# An antibody Fv against a Nonomuraea glycinis antitoxin

The surface this antibody covers on the antitoxin is largely helical, with hydrophobic side chains set among charged ones and a histidine-bearing loop alongside. Every structure and binding outcome here is computed, and nothing has been measured.

Target: MAMDIIALQEAREKLGVLVAQVHHAHKPVTITRHGRPEAVLLSADDYAHLQEELRRFQDEADRRVIREGIARIERGEPDPEGTVVVTARSREELEAKLANSLGLPRT

Starting Fv: VH: EVQLQQSGTVLARPGTSVKMSCKASGYTFTVDIMHWVKQRPGQGLEWIGSILLEFDLANYKQKFKGKAKLTAVTSASTAYMEVNSLTNEDSAVYYCTRREGFISLAYWGQGTLVTVSA VL: DIQMTQTTSSLSASLGDRVTIGCRASQDVRNRLNWYQQKPDGAVRLLIYYASNLQSGVPSRFSGSGSGTHFSLTISNLEQEDIGTYFCHQFYSYPYTFGSGTKLEIK

Predicted complex (target, then binder):
């Protein structure tokens, strides 16, 4: 629910405990530096599972673009959105949403 | 407080469609993925599919492709499910359930009862 | 598809008893298994996530164990409010599936 927050100096001193905590409890920890959130420690299993879930949605987004492209060709319509944008809409957009959800800036 | 509010009971005729809603409130820690689950009377739970609300993207169990349609209005944090060509086999309680952080199917709506009868 | 088997379909026990409900997956699901309680009125809540983690607000008399293909839910000091049906659920691979349920009654 709420993310745990810890300053970098304290995280360095407690790293082993924090790794065990995120691994077993599945609750991320935000690491701050001078009061600013700069990193997130999370379970490797949680990261992998979320990437697998997002991959399923990316696959559906790709299939949708292909189906719409074929339908436009069959109707003889031009593509009003221009070129294929699947990659711009896919991984980068989903990754930006994840970073935002974790309270991380996206540059 | 209630995290998911589902629309009310539906009485429907065979061959028609029903569209039900699931409104989410509160903050999600990660991405907002909702799942839909079917339960026929006296039966177990069956996963229908999931929707990523932010992008209105859905995945379905194979038997529900073409039968159920999941959509979302992202600005309203509301997911919808439409079940078409209703038969008696579609009479069930339909649950929506929401991810919390990295926990799938963490919060459950109260269910929407759909009864299909001639 | 991964089949989830709960061989006990119903179970009768007395107040204060320790009850164990089993769940078997047809293939390795690692720790990606949750336990749910469905009350007689139909309300469903999460009890245990990632096989062994207790959900916030769930009494500590509930516990989960197992990994891979064999899992169990244990309820210690059974109380009247524990009446309901208990489901295991795998989220390892698509499609997600549930066990058939174990109905718990108090004698």
């Amino acid at each position: 629910m709420a993310m745990d927050i810890i300053a970098l100096q304290e995280a360095r001193e407690k790293l082993g405990v924090l790794v065990a905590q995120v691994h077993h409890a599945h609750k991320p920890v935000t690491i701050t530096r001078h009061g600013r959130p700069e990193a997130v420690l999370l379970s490797a299993d949680d990261y992998a599972h979320l990437q697998e879930e997002l991959r399923r949605f990316q696959d559906e987004a790709d299939r949708r673009v292909i189906r719409e492209g074929i339908a436009r060709i069959e109707r003889g319509e031009p593509d009003p959105e221009g070129t294929v944008v699947v990659t711009a809409r896919s991984r980068e957009e989903l990754e930006a949403k994840l970073a935002n959800s974790l309270g991380l800036p996206r540059t | 407080e209630v995290q998911l509010q589902q629309s009310g009971t539906v009485l429907a005729r065979p061959g028609t469609s029903v569209k039900m809603s699931c409104k989410a409130s509160g903050y999600t820690f990660t991405v907002d993925i909702m799942h839909w689950v079917k339960q026929r009377p006296g039966q177990g739970l069956e996963w229908i599919g999931s929707i990523l609300l932010e992008f209105d993207l859905a995945n379905y169990k194979q038997k529900f492709k073409g039968k159920a349609k999941l959509t979302a209005v992202t600005s309203a944090s509301t997911a919808y499910m439409e079940v078409n060509s209703l038969t008696n086999e579609d009479s069930a309680v339909y649950y929506c359930t929401r991810r919390e952080g990295f926990i799938s199917l963490a919060y459950w709506g109260q269910g929407t009862l759909v009864t299909v009868s001639a | 598809d991964i089949q989830m088997t709960q061989t006990t379909s119903s179970l009768s026990a007395s107040l204060g008893d320790r009850v164990t409900i089993g769940c078997r997956a047809s293939q390795d699901v690692r720790n990606r298994l949750n336990w749910y309680q469905q009350k007689p009125d139909g309300a469903v809540r999460l009890l245990i996530y990632y096989a062994s983690n207790l959900q916030s607000g769930v009494p500590s008399r509930f516990s989960g164990s197992g990994s891979g293909t064999h899992f169990s839910l244990t309820i210690s000091n059974l109380e009247q409010e524990d009446i309901g049906t208990y489901f295991c659920h795998q989220f390892y691979s698509y499609p997600y599936t549930f066990g058939s349920g174990t109905k718990l009654e108090i004698k």

Heavy- and light-chain residues carry the prefixes H: and L:, and each chain is numbered sequentially. Unprefixed residues, such as histidine H49, belong to the target. Each design is compared with the parent, the best design so far, and its mutations carry forward only if predicted binding improves.

## CDR-H3, CDR-L3 and the target's helix

Q: What is H:H35Y + H:F102L likely to do to binding?

A: Likely nothing. Leucine at H:102 packs against P28, L42, D46 and L50 as phenylalanine does, suggesting that this patch needs no aromatic ring. H:Y35 adds a hydrogen bond to E53 where histidine has no steady contact, but L:F91 loses its backbone bond to H49.

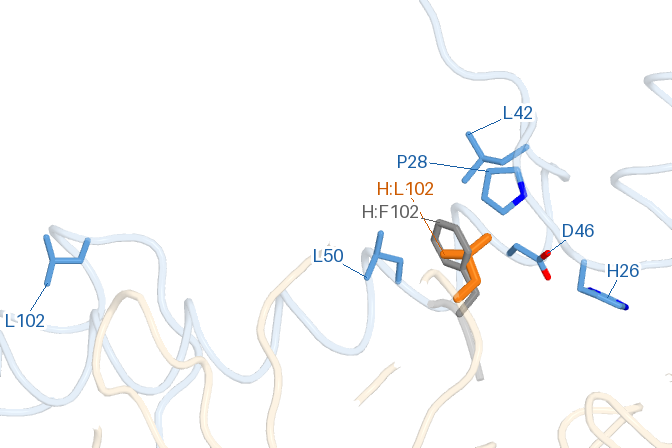
H:F102L near P28, L42, D46 and L50, with the old side chain in gray, the new one in orange and target residues in blue. Each close-up shows one of several predicted models, with close polar atoms joined by dashes; the description keeps to bonds found in a majority of the models.

Q: Is predicted binding preserved, improved or reduced following L:F91W + L:Y94K?

A: Preserved. L:K94 stays against R56 and adds a salt bridge to E53, while L:R32 loses its bridge to E52. L:W91 still rests on H49, though without the backbone hydrogen bond. The gains and losses may cancel.

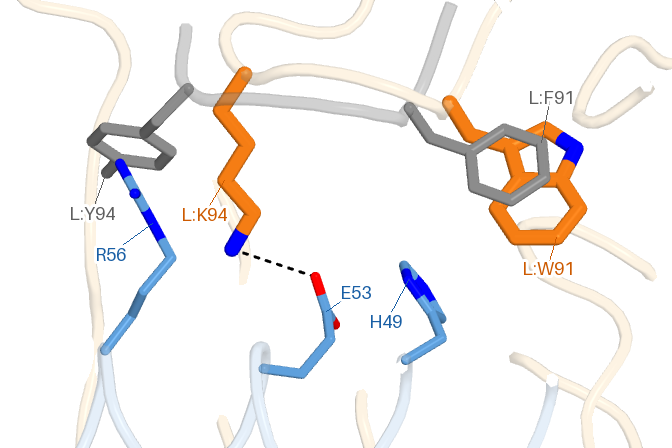
L:F91W and L:Y94K with H49, E53 and R56.

Q: What's the call on H:R99A + L:Y92A: keep, cut or indifferent?

A: Indifferent; modelled binding is flat. Alanine removes the salt bridge from H:R99 to E53. L:A92 forms a backbone hydrogen bond to R56, which the tyrosine only grazes, and L:F91 loses its bond to H49. The salt bridge appears dispensable, at least in this pairing.

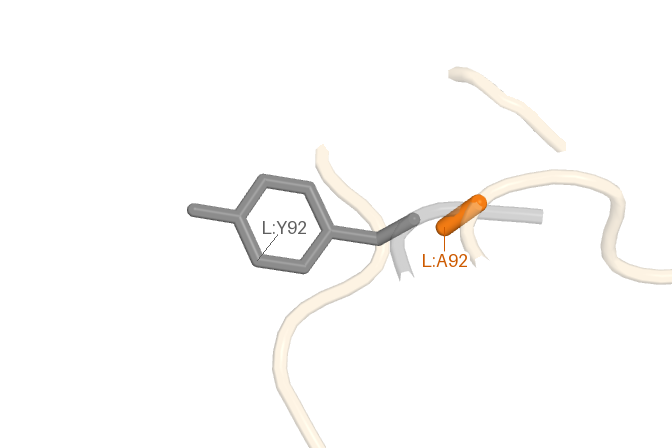
L:Y92A, with no target residue near enough to be drawn.

Q: Does H:S104T + L:Y96W undermine what the parent already does well?

A: No, it is predicted to keep pace. Tryptophan gives up the hydrogen bond from L:Y96 to E53 and only brushes H49 and E53, while H:104 stays marginal. L:F91 again loses its bond to H49. E53 seems able to spare this polar partner too.

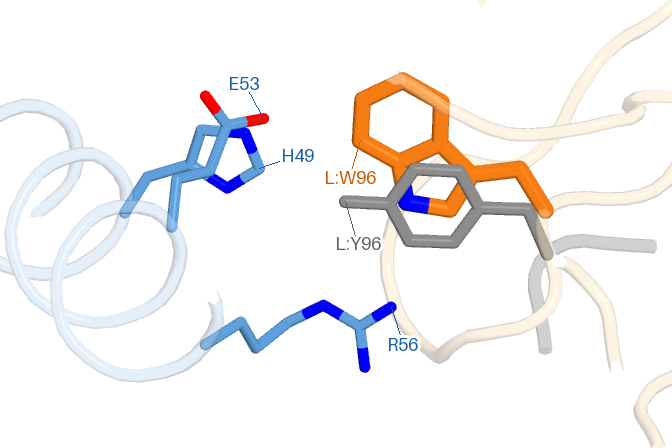
L:Y96W with H49, E53 and R56.

## The histidine loop and the outer CDRs

Q: What would you expect from L:Y49D + L:Y96L?

A: Expect weaker binding. In the parent, framework residue L:Y49 lies against H26 and hydrogen-bonds to the A25 backbone, while L:Y96 bonds to E53. The design has no reliable pose, so its contacts are unknown. Since the L:Y96 bond has already proved expendable, suspicion leans toward the short, charged aspartate, but neither mutation is isolated.

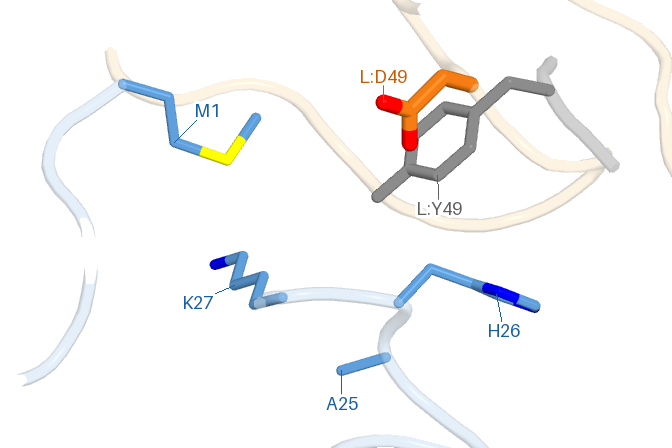
L:Y49D beside A25, H26 and K27.

Q: What is H:F29W + H:E54D likely to do to binding?

A: Probably very little. Tryptophan covers M3 and P28 just as phenylalanine does, so the larger ring finds no new partner. Neither acid at H:54 makes steady contact with the target.

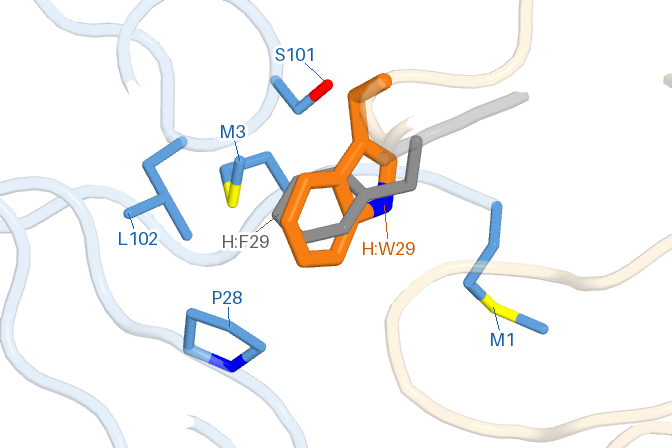
H:F29W near M1, M3 and P28.

Q: Does H:E54D + L:S93H preserve, improve or reduce predicted binding?

A: It preserves it. H:54 again stays out of contact, and histidine at L:93 loses the serine's faint touch on R56. H:F29 picks up V40 without evident benefit. Both mutated positions look peripheral.

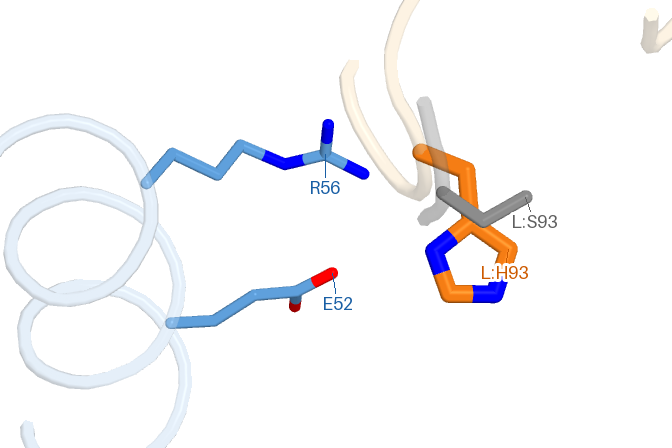
L:S93H with E52 and R56.

Q: Keep, cut or indifferent on H:I33T + H:A58L?

A: Cut; predicted binding is far worse. The parent's H:I33 packs against E53 and F57, and H:A58 just reaches F57 and E60. Threonine may weaken the hydrophobic cover over F57, or leucine may crowd a spot that suits alanine. With no dependable pose for this design, both remain guesses.

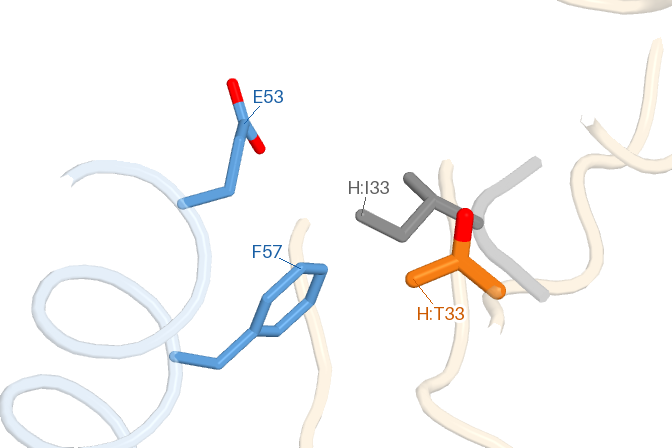
H:I33T beside E53 and F57.

Q: Does H:Y27M + L:N31K undermine the parent?

A: No, modelled binding holds level. Methionine at H:27 gains a glancing contact with M1, and lysine at L:31 loses the asparagine's equally light one with H26. So little changes that a tie is unsurprising, and the starting Fv remains the parent.

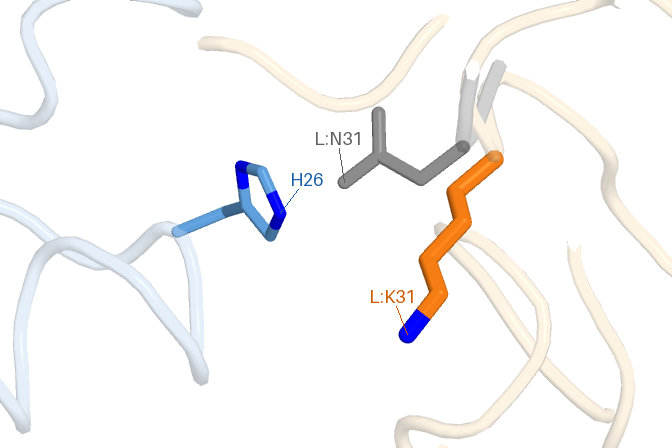
L:N31K near H26.

## Around P28, H49 and L50

Q: What would you expect if H:L53M + H:F102M were applied?

A: Stronger binding, probably, and this design becomes the parent. H:M102 keeps P28, L42 and D46 but lets go of L50, and H:53 has no steady contact before or after. Elsewhere H:F29 gains V40 and H:L52 gains L54, while H:L57 slips off F57. Flexible methionine may let the loops settle differently, though neither mutation can be credited alone.

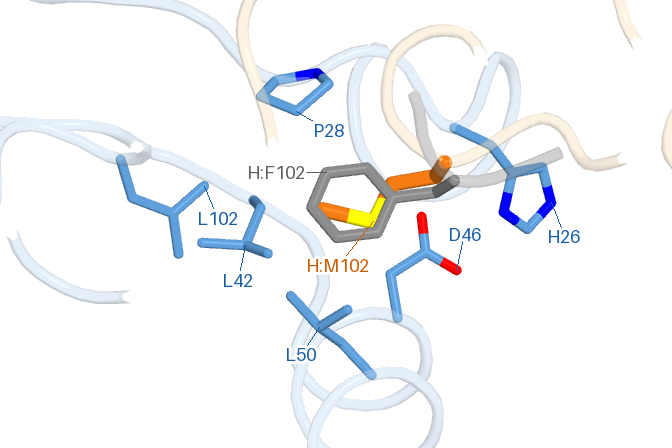
H:F102M among H26, P28, L42, D46 and L50.

Q: What is H:F55K + L:Y92N likely to do to binding?

A: Likely enhance it, so both mutations carry forward. The mutated residues explain little: H:55 has no steady contact either way, and L:N92 only skims H49, where tyrosine skims both H49 and R56. The benefit may be indirect, since H:L57 returns to F57 and H:M102 reaches L50, although L:R32 loses its salt bridge to E52.

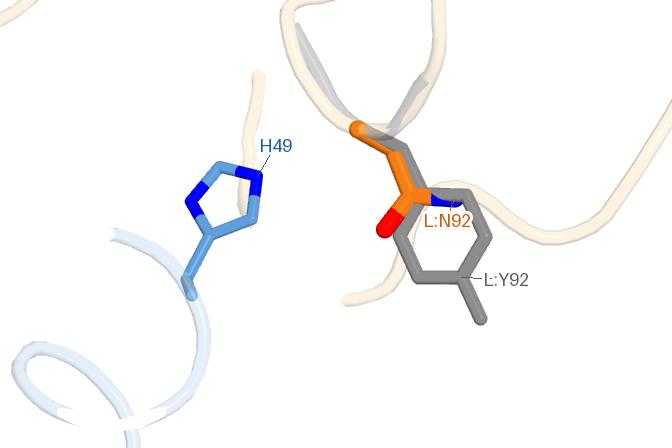
L:Y92N near H49.

Q: Is predicted binding preserved, improved or reduced following H:T30I + L:Y96G?

A: Improved, making this the new parent. Isoleucine at H:30 packs against P28, where threonine has no steady contact, and a nonpolar side chain plausibly suits the proline ring. Glycine at L:96 gives up the hydrogen bond to E53. H:V31 moves from L54 to L50, and L:N92 gains a backbone bond to H49 as L:F91 stops packing there. Either mutation, or both, could be responsible.

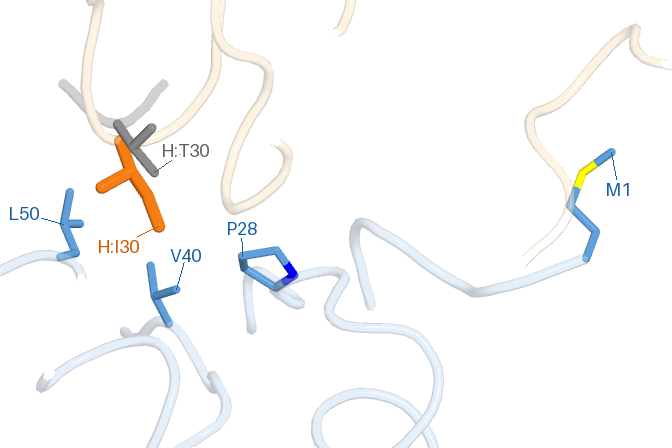
H:T30I with M1, P28, V40 and L50.

## CDR-H2 and CDR-L2

Q: What's the call on H:L57S + L:Y50D: keep, cut or indifferent?

A: Cut; modelled binding falls sharply. Serine at H:57 still touches F57 and bonds to its backbone, but loses the leucine's contact with A61. L:D50 stays against H26, yet puts negative charge where the starting tyrosine hydrogen-bonds to D46, which could cause repulsion. H:M102 also loses L42, and L:N92 its bond to H49.

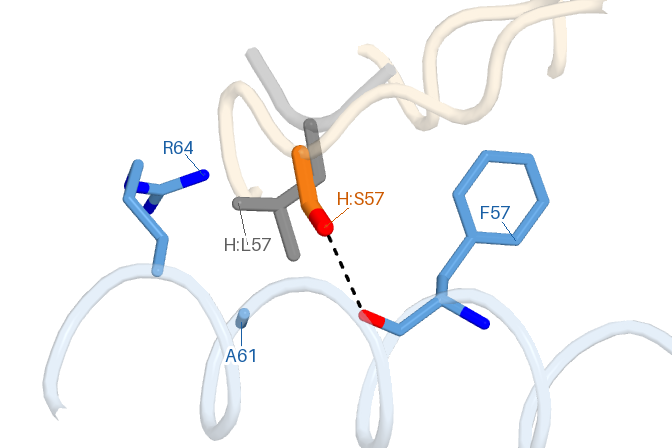
H:L57S with F57, A61 and R64.

Q: Does H:L52V + L:Y50E undermine what the parent does well?

A: Yes, the prediction is weaker binding. The shorter valine keeps F57 but loses L54, and glutamate at L:50, still against H26, again places an acid near D46. Packing also disappears between H:V31 and L50, H:I33 and E53, and H:M102 and L42. A salt bridge from L:R32 to D46 and a bond from L:Y49 to the A25 backbone apparently do not compensate.

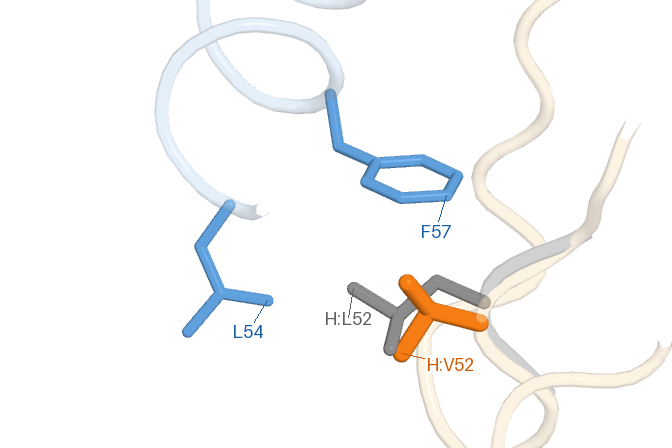
H:L52V beside L54 and F57.

Q: What would you expect from H:L52F + L:Y94S?

A: Expect roughly unchanged binding, so the parent stands. Phenylalanine spans L54 and F57 as leucine does, and H:V31 regains L54. Serine at L:94 still meets R56, suggesting that the tyrosine ring is not essential there.

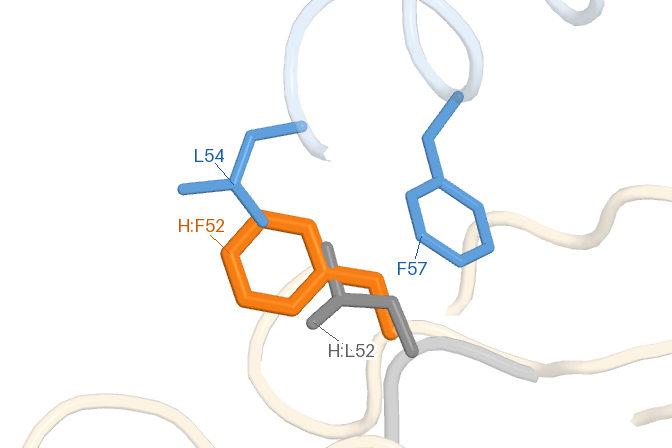
H:L52F beside L54 and F57.

## The whole interface

The best design overall carries H:T30I + H:L53M + H:F55K + H:F102M + L:Y92N + L:Y96G. Its predicted binding is far better than that of the starting Fv, with moderate confidence in the modelled interface.

Final Fv: VH: EVQLQQSGTVLARPGTSVKMSCKASGYTFIVDIMHWVKQRPGQGLEWIGSILMEKDLANYKQKFKGKAKLTAVTSASTAYMEVNSLTNEDSAVYYCTRREGMISLAYWGQGTLVTVSA VL: DIQMTQTTSSLSASLGDRVTIGCRASQDVRNRLNWYQQKPDGAVRLLIYYASNLQSGVPSRFSGSGSGTHFSLTISNLEQEDIGTYFCHQFNSYPGTFGSGTKLEIK

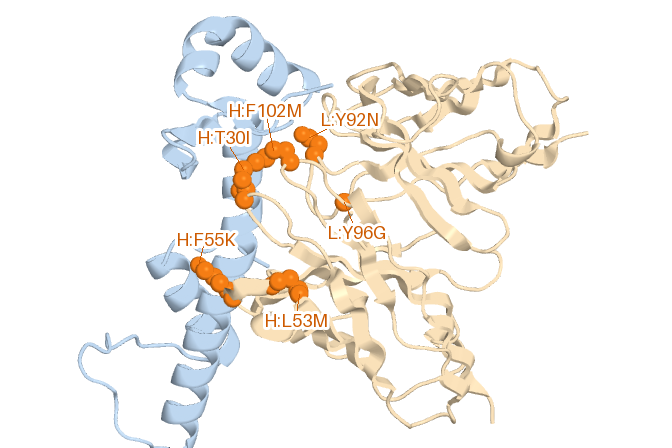
The final complex, with the target in pale blue, the binder in pale orange and side chains that differ from the start as orange spheres.

## What the target wants

The predictions favor hydrophobic cover over two patches. On the helix, H:I33, H:L52 and H:L57 surround F57 and extend to E53, L54 and A61, helped by H:S50 and H:N59. H:52 seems to need the reach of leucine or phenylalanine. Around P28, V40, L42 and L50, the packing comes from H:F29, H:I30, H:V31 and H:M102. Methionine is the favored design's choice at H:102, though phenylalanine and leucine also fit.

The light chain holds the more polar side. L:Y50 rests on H26, L:N31 hydrogen-bonds to it, L:R32 pairs with D45 and lies against H49, and the backbones of L:F91 and L:N92 bond to H49. H:R99 bridges to E53, but designs that add polar contacts to that glutamate show no predicted gain, and L:94 and L:96 accept very different side chains.

The predictions argue against acids at L:49 or L:50, small polar residues at H:33 or H:57, a shorter side chain at H:52 and added bulk at H:58. Each of these appears only alongside another mutation, so the cautions are inferences. The most consistent is to avoid an acid at L:50, since both designs that place one there are predicted to bind more weakly.